# Side chain by side chain: a minibinder against a CsoR family regulator

A lysine stands at one end of the binding site on this CsoR family transcriptional regulator, offering both a positive charge to pair with and a long hydrocarbon stem to lean against. Beyond it runs a largely hydrophobic helical surface, dotted with charged residues. The starting design, a 66-residue minibinder, laid two helices across this site.

Target sequence: MTAHEKREETLDQGSCDGDCHSSEVRKSHHTQEFKNGLTARLNRIEGQIRGIKGMIDRDTYCDDVLTQLAAVQSALGSVGKLLLEGHMKSCIVERIEAGEHEVIDELLITVGRLMK

Starting binder sequence: QNEPSSLSEWPEAIIEAFEVWIEKFDDFDNAEDGEEREEAFEEFEAAYRNFTSILKQLRDVLRAAQ

Folding the sequences together gives this model.
């Protein structure tokens, strides 16, 4: 009953280093506390999504699944609002005061995406 | 709504409209189903339109000044 040993595969660290060749990607400048808060909320959302997948696997009544899906949507909305609030406070006001009017077009696009 | 009377007032007007929009967004998220939620949605949509209107007005002012 001994199966042949499978070669153990190391988990890939990801391909983010490849994307670092696009060094002109714009980045935000937020505090570590702000980033930690968003990440914690996103981690909780990941758990909620896993829970929904389990509910579907167990044939949970559809209304109960949809209620949990609505909770995930609300939680994602909250992450978006916080991120946008941080962006407004840390970047957009300064750029408007500096006369960088293109930030207005960028903000209109971003807000529109959030409201889809 | 009210247009700022000078360029230095635009950031305050934008932030104020943004904060109202976020408040109404939270009200909608927390509203109970039915009439309360419908009213909250209407207020949220109005705040969104006001915020984007102020942004568009600033954009137009800046474009005209170029």

All structures and outcomes here were computed rather than measured, so they are plausible but untested. Each mutant carried one change to the binder and was compared with the running best, initially the starting design.

## 1. F25D

F25, in the binder's first helix, rested against that lysine, the target's K81. Replacing it with aspartate left the prediction about level, and the change was not kept. D25 made no lasting contact with the target, suggesting that the phenylalanine ring had contributed little.

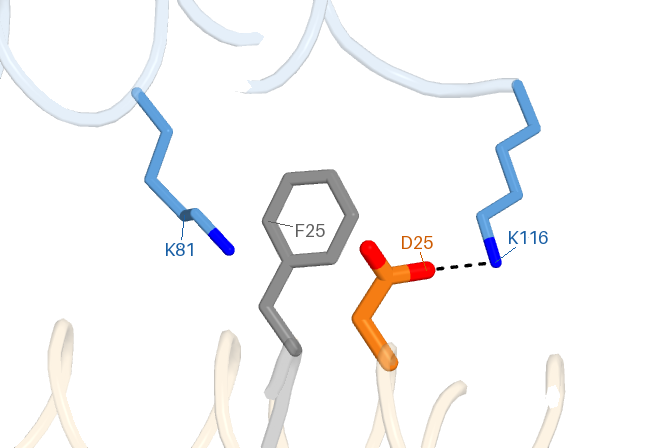
F25D near target K81 and K116, with the old side chain in gray, the new one in orange and target residues in blue. Only one of the repeated predictions is pictured each time, with dashes for its possible hydrogen bonds; only those that persist from model to model count as bonds in the text.

## 2. R59Y

In the second helix, binder R59 lay against target I104 and formed a salt bridge with D105. A tyrosine here was predicted to bind more weakly. The mutant could not be placed reliably on the target, but losing the positive charge opposite D105 is a likely cause.

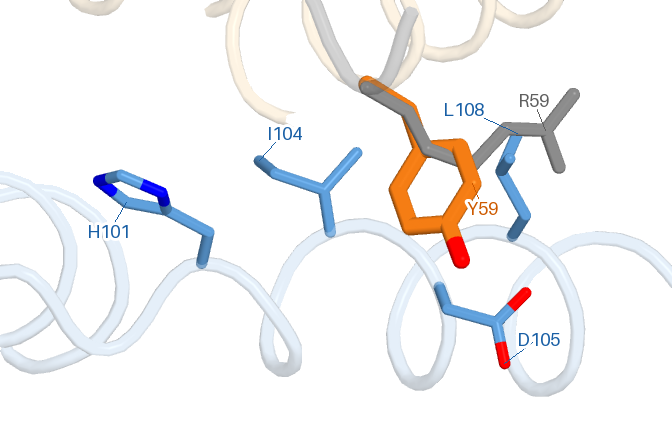
R59Y with target H101, I104, D105 and L108.

## 3. I15M

Binder I15, which touched target M88 from the first helix, became methionine. This mutant came out ahead in the prediction and became the running best. M15 kept the contact with M88 and also reached target K89 and V93, probably because a longer, unbranched side chain can follow the surface further than isoleucine.

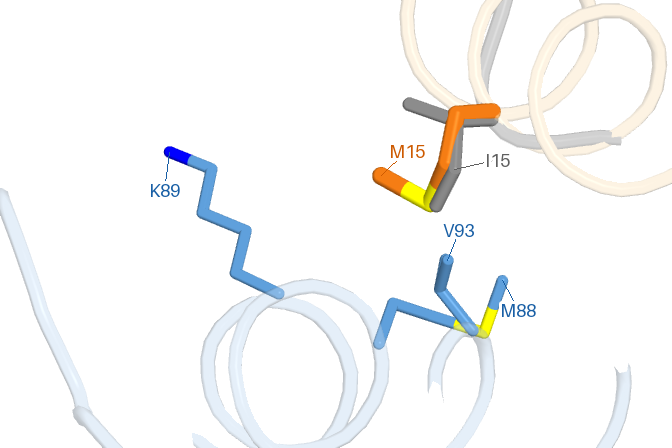
I15M with target M88, K89 and V93, the old binder overlaid on the new pose.

## 4. I14W

Next door, binder I14 only grazed target M88 and I96. With tryptophan in its place, the design came out behind in the prediction. W14 did settle against target M88, I92, V93 and I96, so the contacts alone do not explain the loss. Touching more of the target need not improve a design.

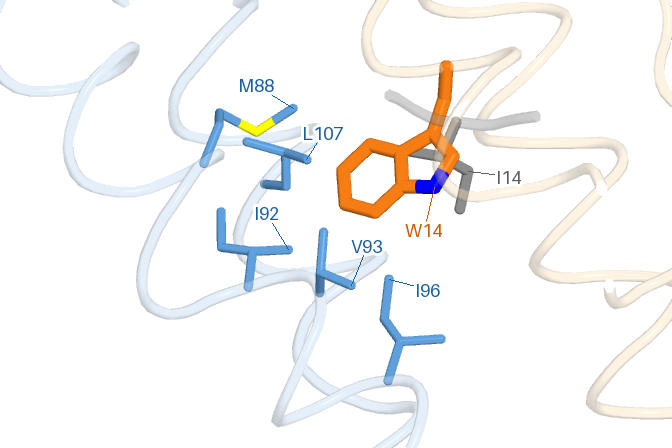
I14W among target M88, I92, V93, I96 and L107.

## 5. T52W

This change put tryptophan in place of binder T52, a second-helix residue that met target L108. Predicted binding weakened. No dependable bound arrangement emerged, perhaps because the large ring could not fit where threonine had.

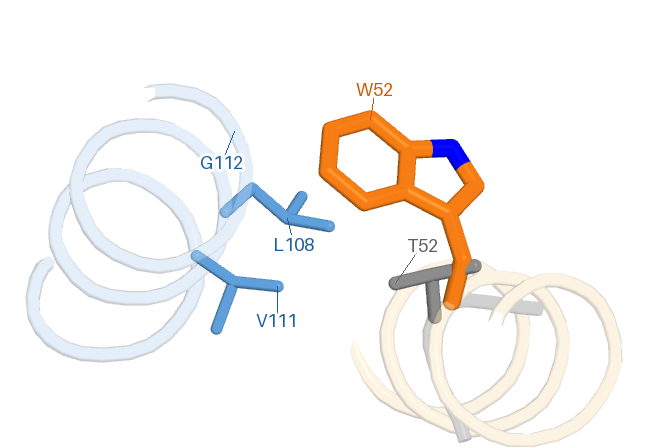
T52W beside target L108, V111 and G112.

## 6. F25I

The binder's F25, lying against target K81, was changed to isoleucine. The mutant was predicted to bind more weakly. I25 still touched K81, leaving the result without a clear explanation. Since aspartate had been tolerated, loss of the ring alone is unlikely to be the reason.

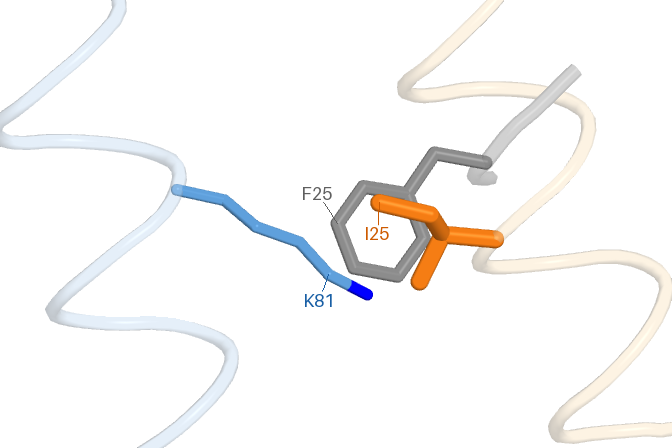
F25I next to target K81.

## 7. D29W

Binder D29, late in the first helix, formed a salt bridge with target K81. Exchanging it for tryptophan put the design behind in the prediction. Its position on the target became uncertain, plausibly because a bulky, neutral ring cannot replace the charge pair.

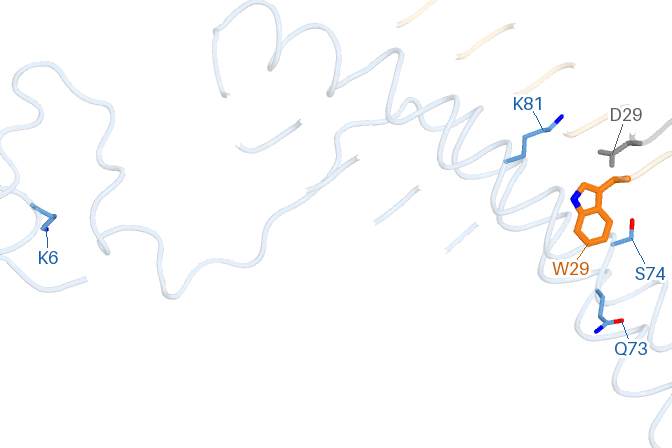
D29W with target K6, Q73, S74 and K81.

## 8. L7I

Near the start of the first helix, binder L7 had no consistent partner on the target. Isoleucine there made little difference to predicted binding and was not carried forward. I7 reached target I96, but this peripheral contact apparently added little.

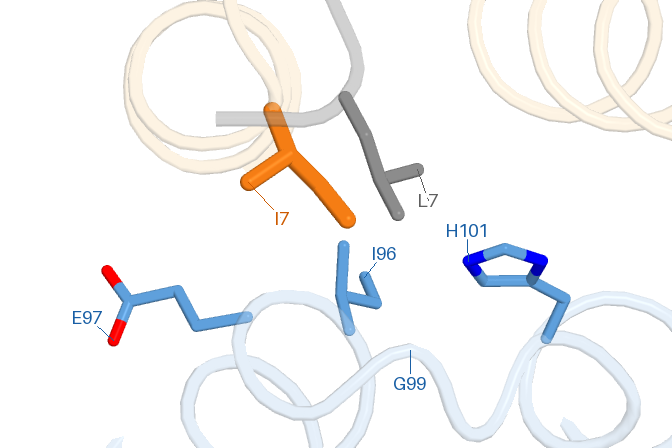
L7I near target I96, E97, G99 and H101.

## 9. P11L

In the running best, binder P11 sat in the first helix against target E97. The leucine mutant was predicted to bind more tightly, and P11L joined I15M in the running best. L11 touched target I96 as well as E97, and binder L7 now met E97 too. Leucine probably offers more hydrophobic surface, and it may also steady the helix, since proline lacks a backbone hydrogen-bond donor.

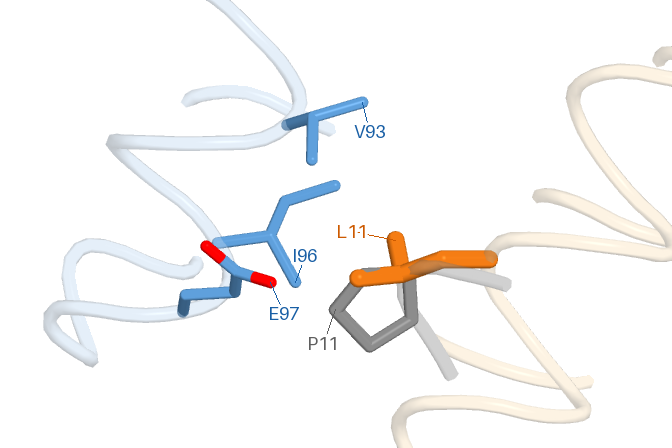
P11L with target V93, I96 and E97.

## 10. D29K

Here lysine replaced binder D29, reversing the charge of a salt-bridge partner of target K81. The mutant came out far behind in the prediction. No trustworthy picture of the complex resulted. The likely reason is that attraction to K81 turned into repulsion, which would also explain a larger loss than with neutral tryptophan.

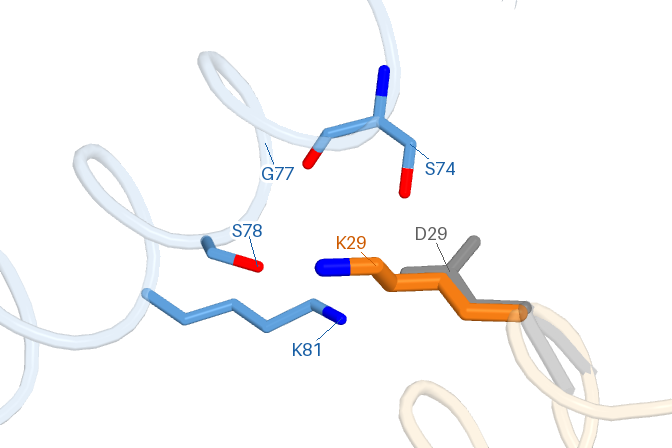
D29K overlaid on the earlier design's pose, with target S74, G77, S78 and K81.

## 11. D29E

The same binder aspartate, paired with target K81, was next lengthened to glutamate. Predicted binding held steady, and the running best kept D29. E29 preserved the salt bridge. Alongside the tryptophan and lysine mutants, this suggests that negative charge matters more here than exact length.

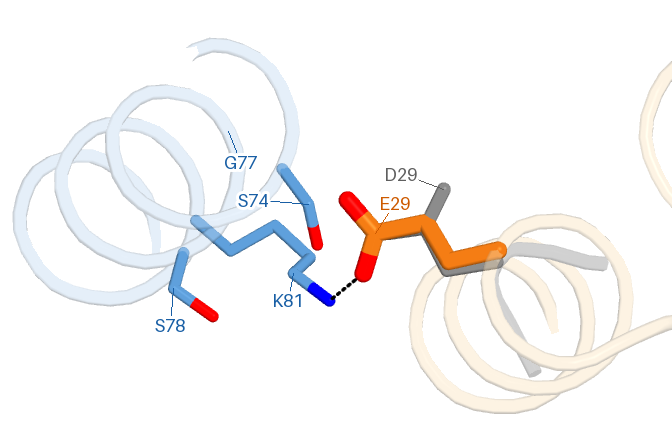
D29E with target S74, G77, S78 and K81.

## 12. R59A

Binder R59, which touched target I104 and paired with D105, was trimmed to alanine. This mutant was predicted to bind more weakly. A59 still met I104 but could form no salt bridge, pointing to the charge pair as the missing piece.

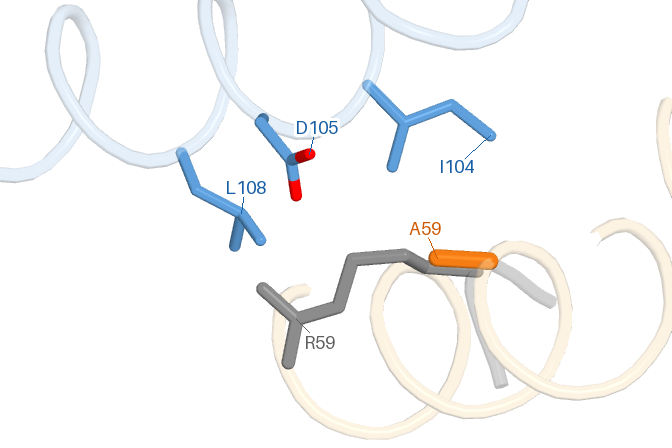
R59A facing target I104, D105 and L108.

## 13. D26N

Binder D26, in the first helix, also formed a salt bridge with target K81. Its neutral counterpart, asparagine, came out about even in the prediction and was not adopted. N26 made a hydrogen bond to K81, which may be enough while binder D29 supplies a negative charge nearby.

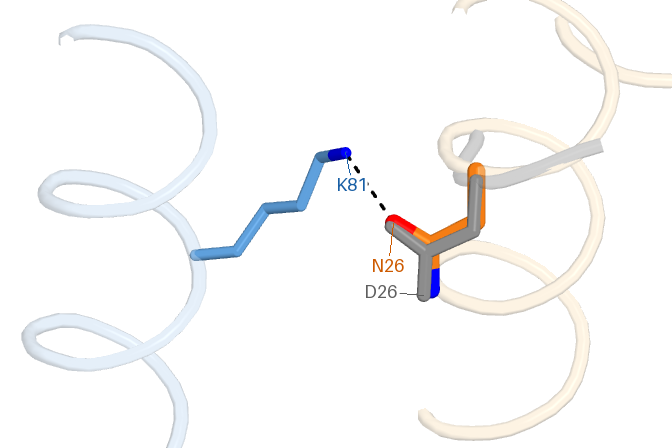
D26N beside target K81.

## 14. L62V

Toward the end of the second helix, binder L62 leaned on target H101. Shortening it to valine left predicted binding much the same, so leucine stayed. V62 still reached H101, and the contact seems to accept either size.

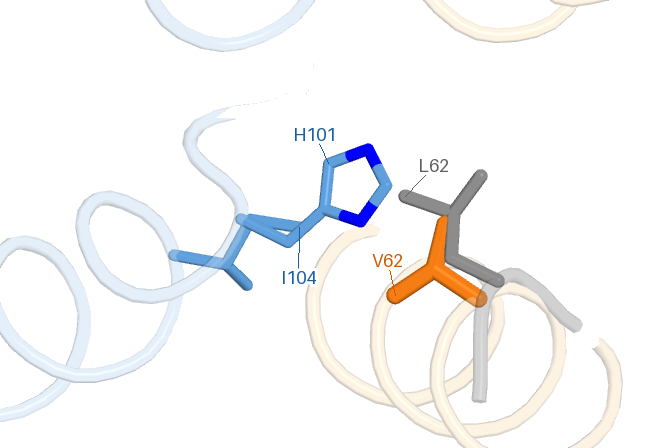
L62V with target H101 and I104.

## 15. F18D

Binder F18, midway along the first helix, nestled among target L84, E85 and M88. With aspartate there, the design was predicted to bind far more weakly. Its placement on the target was unresolved. The change probably cost twice, removing a ring from a hydrophobic patch and bringing a negative charge close to E85.

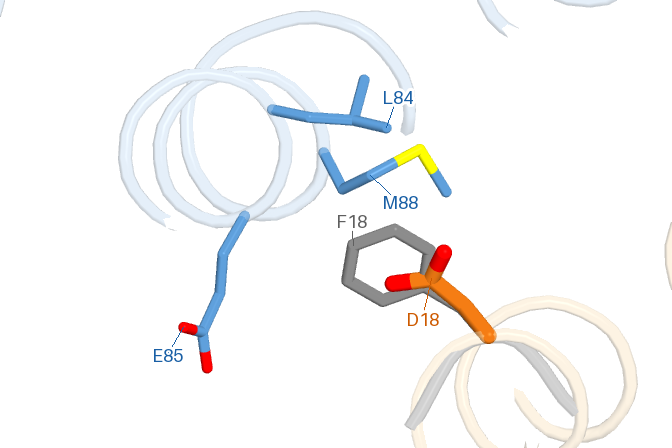
F18D overlaid on the earlier design's pose, with target L84, E85 and M88.

## 16. F41R

Binder F41, in the second helix, had no persistent contact with the target and was changed to arginine. The prediction hardly moved, and the running best stood. R41 did not engage the target either, as expected of a position outside the interface.

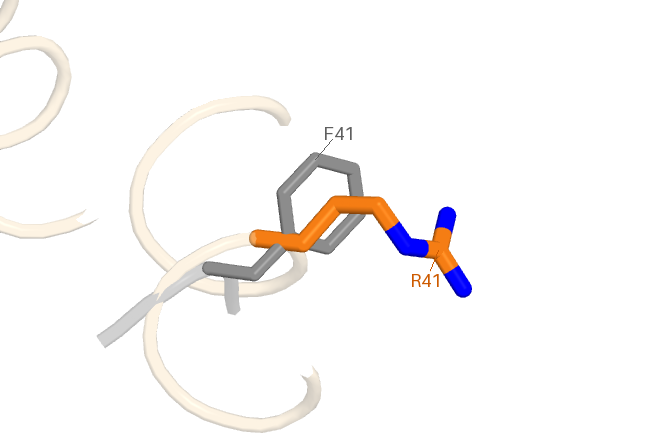
F41R, with no target residue close enough to be drawn.

## 17. R59I

Isoleucine was tried in place of binder R59, the neighbor of target I104 and charge partner of D105. It came out behind in the prediction. I59 touched both residues without a salt bridge, while elsewhere binder L7 lost contact with target E97, and binder I22 with target K81. Aromatic, small and branched replacements had all fallen short, most simply explained by their lack of positive charge.

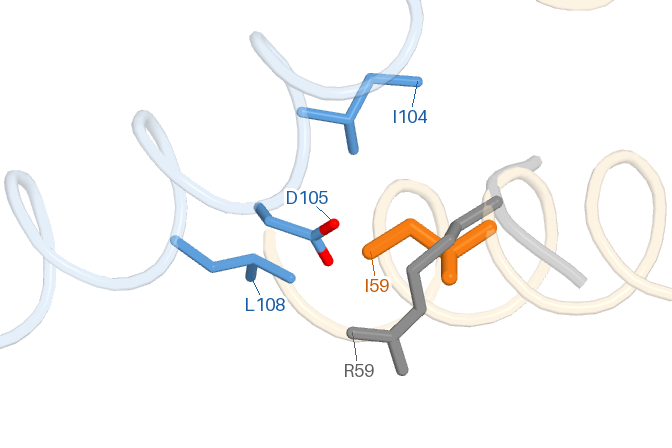
R59I with target I104, D105 and L108.

## 18. F25W

Binder F25, still resting on target K81, was enlarged to tryptophan. The mutant was predicted to bind more tightly and became the running best, retaining I15M and P11L. W25 had the same partner, K81, so no new contact accounts for the gain. Its broader ring may cover the lysine's stem better. With aspartate level and isoleucine behind, shape seems a better guide here than hydrophobicity alone.

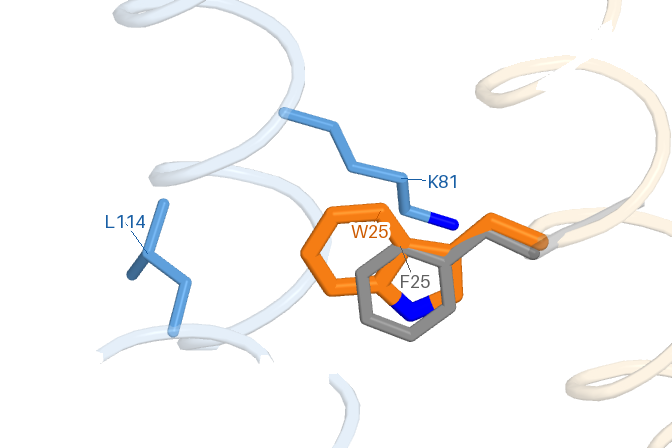
F25W near target K81 and L114.

## 19. F44L

In the second helix, binder F44 lay against target M115. Leucine there finished roughly level in the prediction and was not kept. L44 maintained the contact, and binder W25 now touched M115 as well. An aromatic ring appears to be optional at position 44.

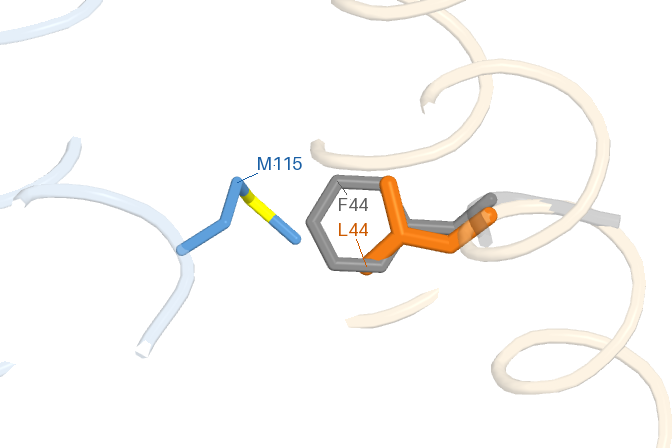
F44L beside target M115.

## The best design

The best design overall was mutant 18, combining P11L, I15M and F25W, all in the first helix. It came out far ahead of the starting design in the prediction, and its interface was modelled with confidence.

Final binder sequence: QNEPSSLSEWLEAIMEAFEVWIEKWDDFDNAEDGEEREEAFEEFEAAYRNFTSILKQLRDVLRAAQ

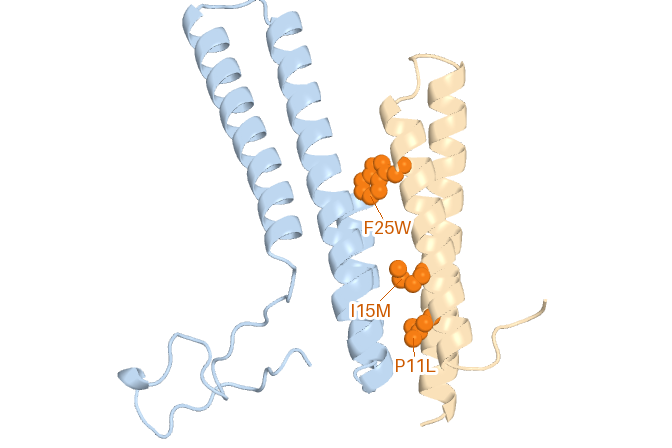
The final complex, with the target in pale blue, the binder in pale orange and the side chains changed by P11L, I15M and F25W as orange spheres.

## What this target wants from a binder

The predictions favor a hydrophobic face built around binder F18, whose ring meets target L84, E85 and M88. They favor extending that face with a flexible methionine at binder position 15, against target M88 and V93, and a leucine at 11, against target I96 and E97. Binder W21, Y48 and L55 cover more of the hydrophobic surface in the model, though their importance was not tested.

Around that face, the predictions favor complementary charges: aspartate or glutamate at binder position 29 for target K81, and arginine at 59 for target D105. They also prefer tryptophan at 25, alongside K81. Conservative changes at binder positions 26, 44 and 62 made little predicted difference.

The changes to avoid most, according to the predictions, are aspartate at binder position 18 and a positive charge at 29. Uncharged replacements at 59, isoleucine at 25 and tryptophan at 14, 29 or 52 were also predicted to weaken binding.